Mutating a nanobody against a clostridial UPF0122 protein

The target was UPF0122 protein KHW57_04415 from Clostridium sp., possibly a single domain of it, and the binder was a nanobody.

Target sequence: MEEFIYYNELYDIYKPLLTIKQQQYFEEYYYNNLSLSEISENYDISRNAISKQINVIRDKLKDYENKLNLHTKKEKIYKALESTSDHAVAEIIKNII

Starting nanobody: QVQLQESGGGLEQAGDSLRLSCAASGLTVKYYVMGWFRQAPGKEREFVAYISGGSGNTYYTNSVKGRFTISRDNAKNTVYLQMNSLKPEDTAVYYCARISVLLVGGKLEADYYWGQGTQVTVSS

Co-folded model of the target and the binder:
């Protein structure tokens, strides 16, 4: 469960940096909850090949986060905003990032 | 200042439906991963469902898949759990949570903010 949450959060930030095919594979697996076998049948490639593609996508997402830290920064900013009394400004900031 | 207030629990019979609500204040539910967990007597708290921030992607534990639906109403700042085809094994205290997951030193670390819980009891 926690792994799925993490990669979904990275994907929401970094989706535009992935190819359309990579987006399709990710969403079938993480959004639509398809098994590797179901994706394999839908795209007519082996289970092993789709498993490798999912791993490549996860590695790309981790690499983007390692270089850009946008998810980590967002989490820290959201946590800091929990302690502010200026809720109007906090909402503006959360909507930007 | 963050508060999560669950409601809608009660006593139901097997096969019935029930809708739980989690009203949030001090956070805006659409920005966060929100989830439902449950704790049966003498058992550890277990994951039921989550809805992701932004995209609204949902995920369910296998035992509730096809029977339960998590959703949110951003205008009411509320998360719901629609529980259909209830079974006695669904008997538990149900908790709403905000979930944050970070990669720290190569390991996933989760942080939870919990609501107070609402009791659901399903008799045969």
């Amino acid at each position: 469960m926690e792994e799925f949450i993490y990669y979904n959060e990275l994907y929401d930030i970094y989706k535009p940096l992935l190819t359309i095919k990579q987006q399709q594979y990710f969403e079938e697996y993480y959004y639509n909850n398809l098994s590797l076998s179901e994706i394999s049948e839908n795209y007519d490639i082996s289970r092993n090949a789709i498993s490798k593609q999912i791993n490549v996508i996860r590695d790309k997402l981790k690499d983007y986060e390692n270089k850009l830290n946008l998810h980590t920064k967002k989490e820290k900013i959201y946590k800091a905003l929990e302690s502010t009394s200026d809720h109007a400004v906090a909402e503006i900031i959360k909507n930007i990032i | 200042q963050v508060q999560l207030q669950e409601s809608g629990g009660g006593l139901e019979q097997a096969g019935d439906s029930l809708r739980l609500s989690c009203a949030a204040s001090g956070l805006t539910v659409k920005y966060y991963v929100m989830g439902w967990f449950r704790q049966a007597p003498g058992k550890e708290r277990e994951f039921v469902a989550y809805i992701s921030g932004g995209s609204g992607n949902t995920y369910y534990t296998n035992s509730v898949k096809g029977r339960f639906t998590i959703s949110r109403d951003n205008a009411k700042n509320t998360v719901y759990l629609q529980m259909n085809s209830l079974k006695p094994e669904d008997t538990a205290v149900y908790y709403c949570a905000r979930i944050s997951v970070l990669l720290v030193g190569g390991k996933l670390e989760a942080d939870y903010y919990w609501g107070q819980g609402t009791q659901v009891t399903v008799s045969s």

The site was mostly helical, comprising the target's acidic amino-terminal helix, a patch around Tyr31 and Asn33, and helices between His71 and Asn95. Numbering runs sequentially along each chain and follows no antibody scheme. All structures, and all gains, losses and neutral effects, were computational estimates rather than measurements. Each round was built on and compared with the reference, the best design up to that point.

1. Y32D/N57I/T58Y altered CDR1, where Tyr32 lay against target Tyr78, and CDR2, where Asn57 rested on target Tyr31 and Thr58 grazed target Tyr31 and Asn33. With these mutations, the binder's grip was predicted to hold, and the reference stayed. Ile57 kept the packing, Asp32 only brushed Tyr78, and Tyr58 found no stable partner. Any individual effects were small or cancelled out.

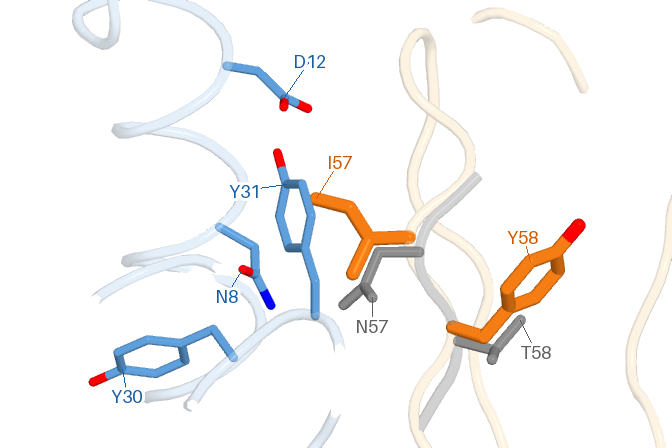
N57I and T58Y near target Asn8, Asp12, Tyr30 and Tyr31, with old side chains gray, new ones orange and target residues blue. Each close-up shows one of several predicted models, with close polar atoms joined by dashes; the text follows the consensus of the predictions, so the two can differ.

2. T28S removed a methyl group from a CDR1 threonine that hydrogen-bonded to target Glu91. Predicted binding was comparable, so the mutation was set aside. Serine made the same bond, suggesting that the methyl added little.

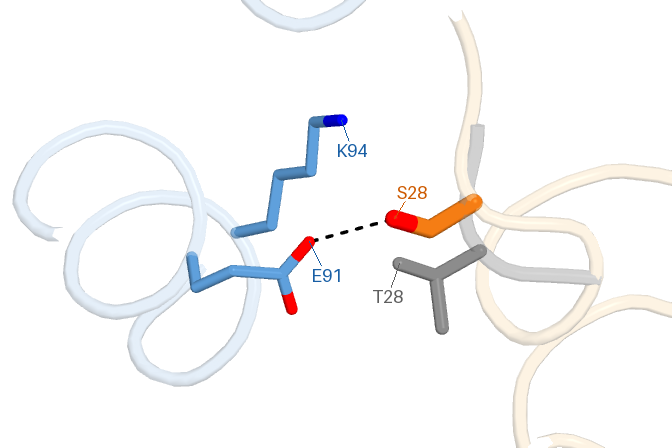
T28S beside target Glu91 and Lys94.

3. R98K exchanged the CDR3 arginine that formed a salt bridge with target Glu82. The complex was expected to be about as strong, and arginine stayed. Lysine preserved the bridge, although binder Ser55 lost its hydrogen bond to target Asp12. Either positive side chain apparently served.

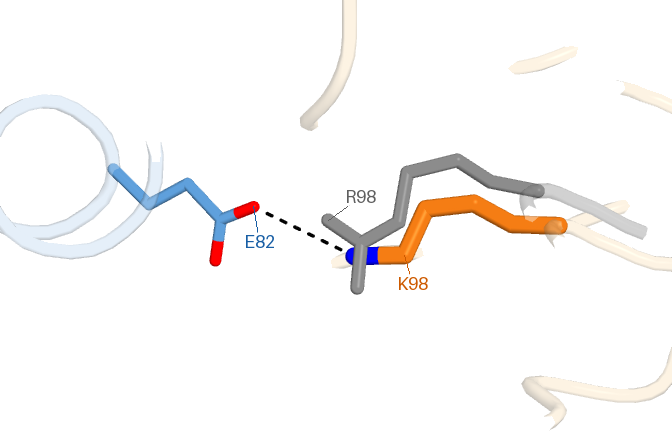
R98K beside target Glu82.

4. V33P/N57F/D111E changed Val33 in CDR1, which sat on target Ile5 and Glu9, Asn57 on target Tyr31, and Asp111 in CDR3, which had no persistent contact. The modelled interface was on a par with the reference, which stood. Pro33 and Phe57 kept their predecessors' partners. The longer Glu111 formed a salt bridge with target Lys79, but binder Tyr50 lost its hydrogen bond to target Asn8, perhaps offsetting the gain.

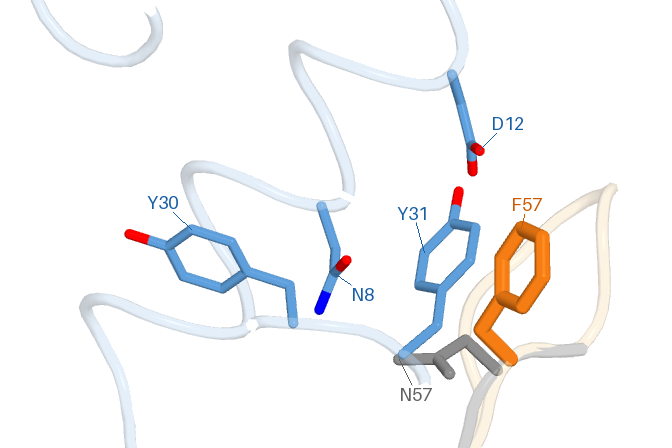
N57F with target Asn8, Asp12, Tyr30 and Tyr31.

5. G53S added a side chain to a CDR2 glycine that only skimmed target Asp12. The predicted hold tightened, and this became the reference. Ser53 hydrogen-bonded to target Glu9 through both backbone and side chain. A small donor beside a carboxylate probably explained the gain, which came even though binder Tyr31 stopped packing on target Asn95.

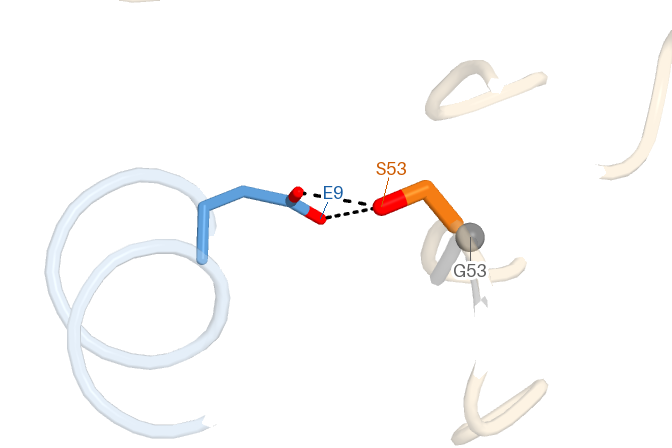
G53S beside target Glu9.

6. V33T put a hydroxyl on the residue covering target Ile5 and Glu9. Computed binding was similar, so valine remained. Thr33 still packed on Ile5 and hydrogen-bonded to Glu9, but binder Ser53 lost a bond to that glutamate. One donor seemed simply to replace another.

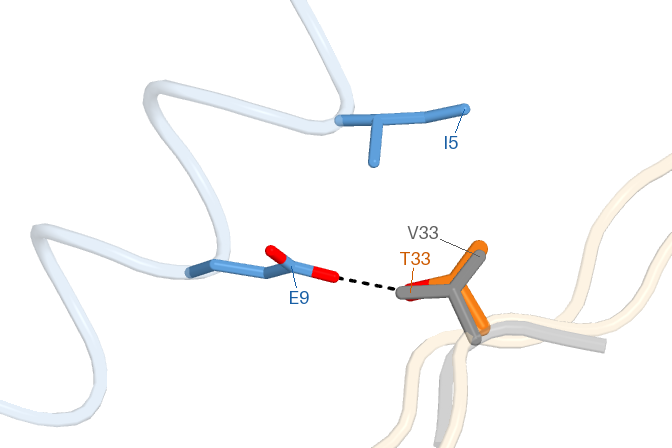
V33T with target Ile5 and Glu9.

7. Y50N/L103F/Y112D replaced Tyr50 in CDR2, which covered target Met1 and Ile5, and two CDR3 residues: Leu103 on target Tyr6 and Tyr112, hydrogen-bonded to target Glu2. The set was expected to weaken the complex and was dropped. Asn50 retained only Ile5, Phe103 still met Tyr6, Asp112 had no lasting contact, and binder Leu102 left target Thr72. Lost aromatic surface and a new negative charge near an acidic helix were both plausible causes.

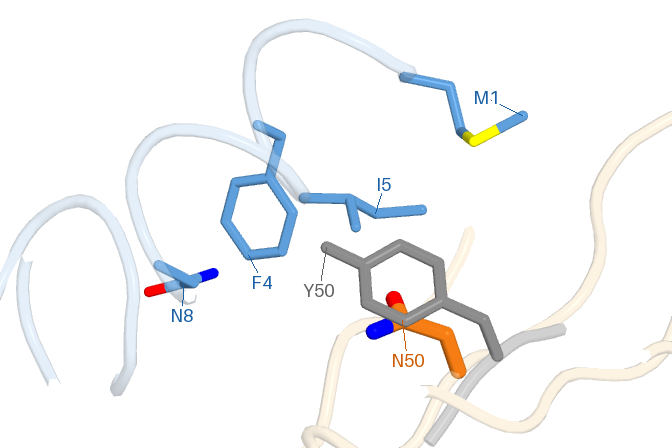
Y50N with target Met1, Phe4, Ile5 and Asn8.

8. N57H/S100I/L103G changed Asn57 on target Tyr31, Ser100 in CDR3, which hydrogen-bonded to target Glu75, and Leu103 on target Tyr6. The interface was predicted to improve on the reference, and all three were carried forward. His57 stayed on Tyr31, Ile100 packed against Glu75, and Gly103 only brushed Tyr6. Isoleucine may have covered the glutamate's aliphatic stem, and glycine may have eased the loop, but no mutation was tested alone.

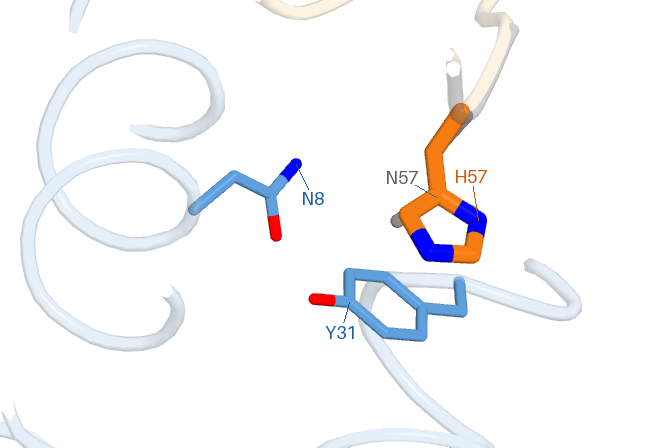
N57H with target Asn8 and Tyr31.

9. L27I moved the branch point of a CDR1 side chain in glancing contact with target Glu82. The computed grip held, and leucine was retained. Ile27 packed more fully on Glu82, but extra nonpolar contact with this charged residue seemed to be worth little.

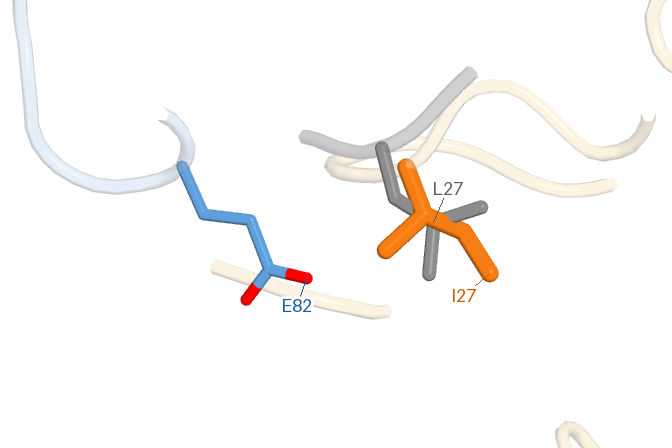
L27I beside target Glu82.

10. T58Y, now on its own, enlarged a threonine that just reached target Asn33. Binding was predicted to be comparable, leaving the reference unchanged. The tyrosine did no more than graze Asn33, so this position probably lay outside the working interface.

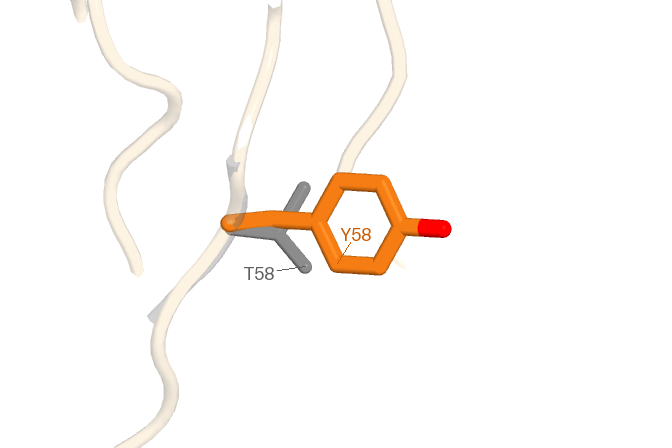
T58Y, with no target residue close enough to be drawn.

11. Y32R replaced a tyrosine that packed on target Tyr78 and by now hydrogen-bonded to target Glu82. No real change in the strength of the complex was expected, and tyrosine stayed. Arg32 kept the packing and formed salt bridges with target Glu75 and Glu82. Binder Thr28 gained a hydrogen bond to target Lys94, while binder Tyr31 lost one to target Glu91. The cost of stripping water from the charges may have cancelled their attraction.

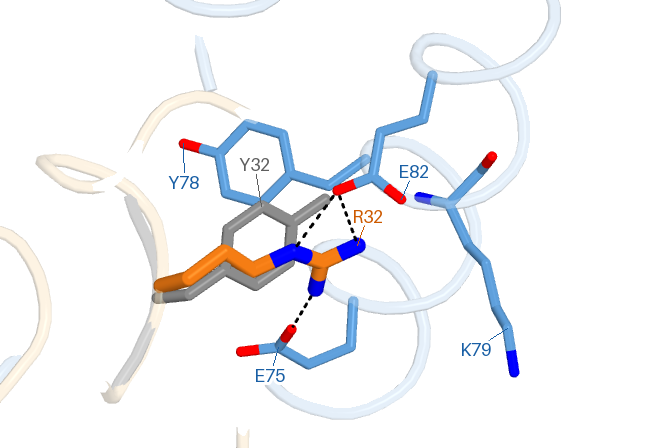
Y32R among target Glu75, Tyr78, Lys79 and Glu82.

12. Y59W enlarged the CDR2 ring lying on target Phe4 and Asn33. The modelled interface roughly equalled the reference, so the mutation was not kept. Trp59 held Phe4 and traded Asn33 for target Met1. In the binder, Phe47 gained target Ile5 and Tyr50 gained Phe4, but Phe37 lost Met1. Packing appeared merely to be redistributed.

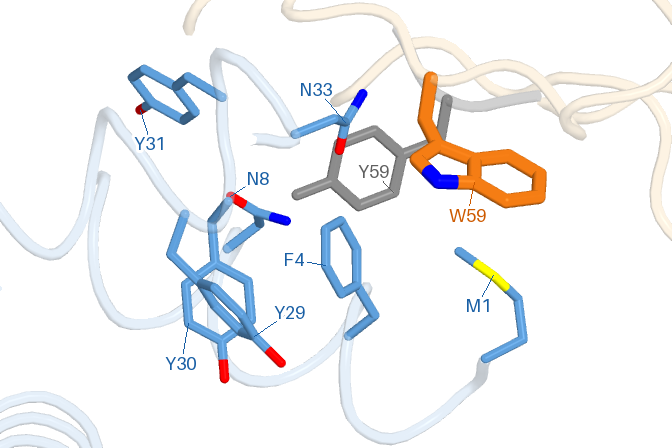
Y59W with target Met1, Phe4, Asn8, Tyr29, Tyr30, Tyr31 and Asn33.

13. G26F/Y59I/V101L altered Gly26 in CDR1, which skimmed target Glu82, Tyr59 on target Phe4 and Asn33, and Val101 in CDR3. That valine nestled among target Glu2, Ile5 and Tyr6, with a backbone hydrogen bond to target His71. The predicted hold loosened, and the set was discarded. Phe26 remained peripheral, Ile59 kept only Phe4, and Leu101 retained the valine's partners. Despite some new contacts elsewhere, binder Tyr50, Ile99 and Ala110 lost packing on target Met1, Ile5 and Glu2, respectively. The larger leucine may have crowded this region, though the other mutations could also have been responsible.

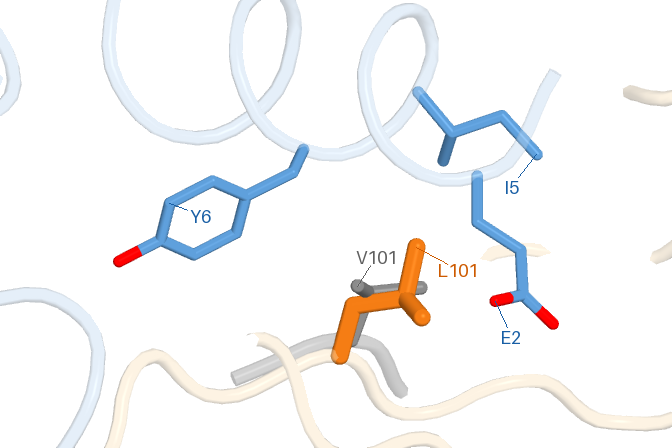
V101L among target Glu2, Ile5 and Tyr6.

14. Y31V shrank a CDR1 tyrosine that packed on target Tyr78, Glu91 and Lys94 and hydrogen-bonded to target Glu91 and Asn95. Predicted binding was better, and this became the reference. Val31 kept just Tyr78 and Lys94, but other binder residues gained: Thr28 hydrogen-bonded to Lys94, Tyr32 bonded to the backbone of target Lys79, and Ile100 packed on Lys79. The compact side chain probably let its neighbours settle closer.

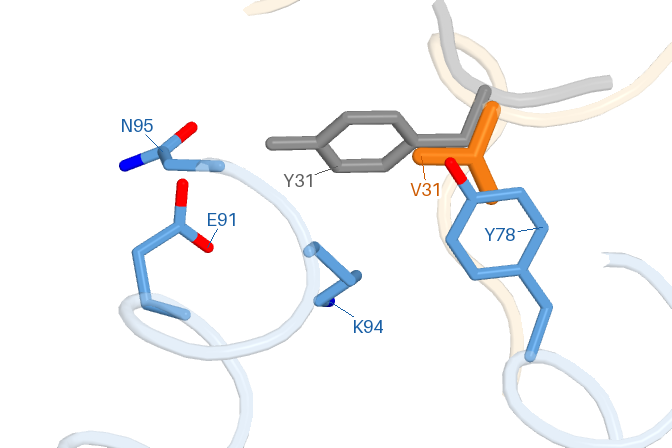
Y31V with target Tyr78, Glu91, Lys94 and Asn95.

15. V31L/Y50L/R98Y changed Val31 on target Tyr78 and Lys94, Tyr50, which packed on target Ile5 and bonded to target Asn8, and Arg98, which paired with target Glu82 near the like charge of target Lys79. The complex was expected to be far weaker, and the reference stood. The pose shifted: Leu31 met target Lys73, Leu50 met target Leu17 and Leu68, and Tyr98 had no stable partner. Binder Thr28 and Tyr32 lost their holds on Lys94 and Tyr78. Removing polar anchors on both sides of the site may have unseated the binder.

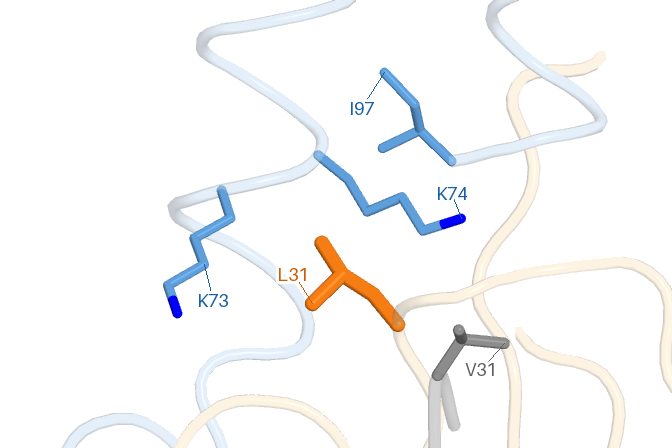
V31L with target Lys73, Lys74 and Ile97, the old binder laid onto the new pose.

16. V31F/S53G/G103Y replaced Val31 on target Tyr78 and Lys94, Ser53, bonded to target Glu9, and Gly103, which grazed target Tyr6. The computed interface was worse than the reference, and none was kept. Phe31 additionally reached target Glu91 and Asn95, and Tyr103 packed on Tyr6, but Gly53 lost the Glu9 bonds. Binder Thr28 lost its bond to Lys94, and Tyr32 its bonds to the target backbone. This fitted a reversal of the gains in rounds 5 and 14, with the role of Tyr103 unresolved.

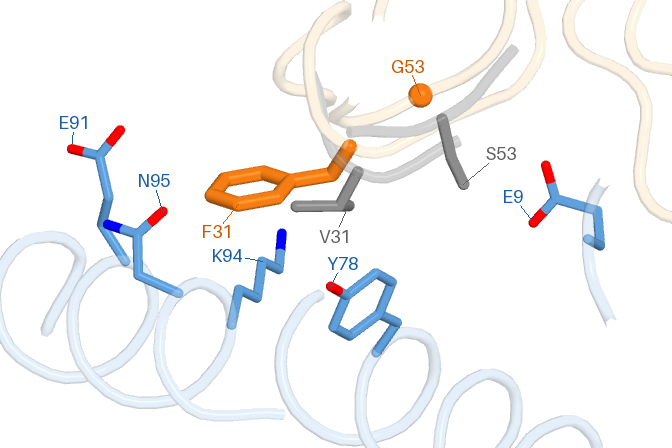
V31F and S53G with target Glu9, Tyr78, Glu91, Lys94 and Asn95.

The best design came from round 14 and carried Y31V/G53S/N57H/S100I/L103G. It was predicted to bind far better than the starting nanobody, with a confidently modelled interface.

Final nanobody: QVQLQESGGGLEQAGDSLRLSCAASGLTVKVYVMGWFRQAPGKEREFVAYISSGSGHTYYTNSVKGRFTISRDNAKNTVYLQMNSLKPEDTAVYYCARIIVLGVGGKLEADYYWGQGTQVTVSS

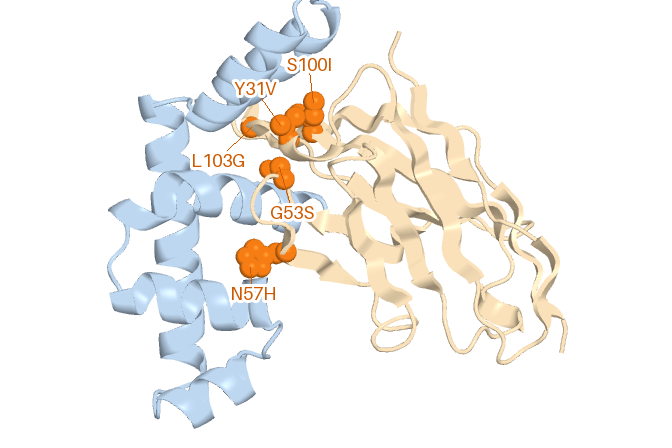
The final complex, with the target pale blue, the binder pale orange and side chains differing from the start as orange spheres.

Against the target's amino-terminal helix, the predictions favored hydrophobic cover edged with hydrogen-bond donors. Binder Phe37 and Phe47 covered target Met1, and Val33, Tyr50, Ile99 and Val101 surrounded target Ile5. Binder Ser53, Ser55, Tyr50 and Tyr112 bonded to target Glu9, Asp12, Asn8 and Glu2, respectively, with the small donor at 53 a demonstrated gain in the models.

On the other side, they favored compact valine at binder position 31, tyrosine or arginine at 32 against target Tyr78, and a positive charge at 98 for target Glu82. His57, Ile100 and Gly103 were supported only as a group. Binder positions 27, 28, 33 and 58 tolerated the substitutions tried, and extra salt bridges brought no evident benefit. The predictions argued against an aromatic ring at 31 and, less firmly because the mutations came in sets, against giving up Tyr50, Tyr112 or the charge at 98, or adding bulk at 101 or 103.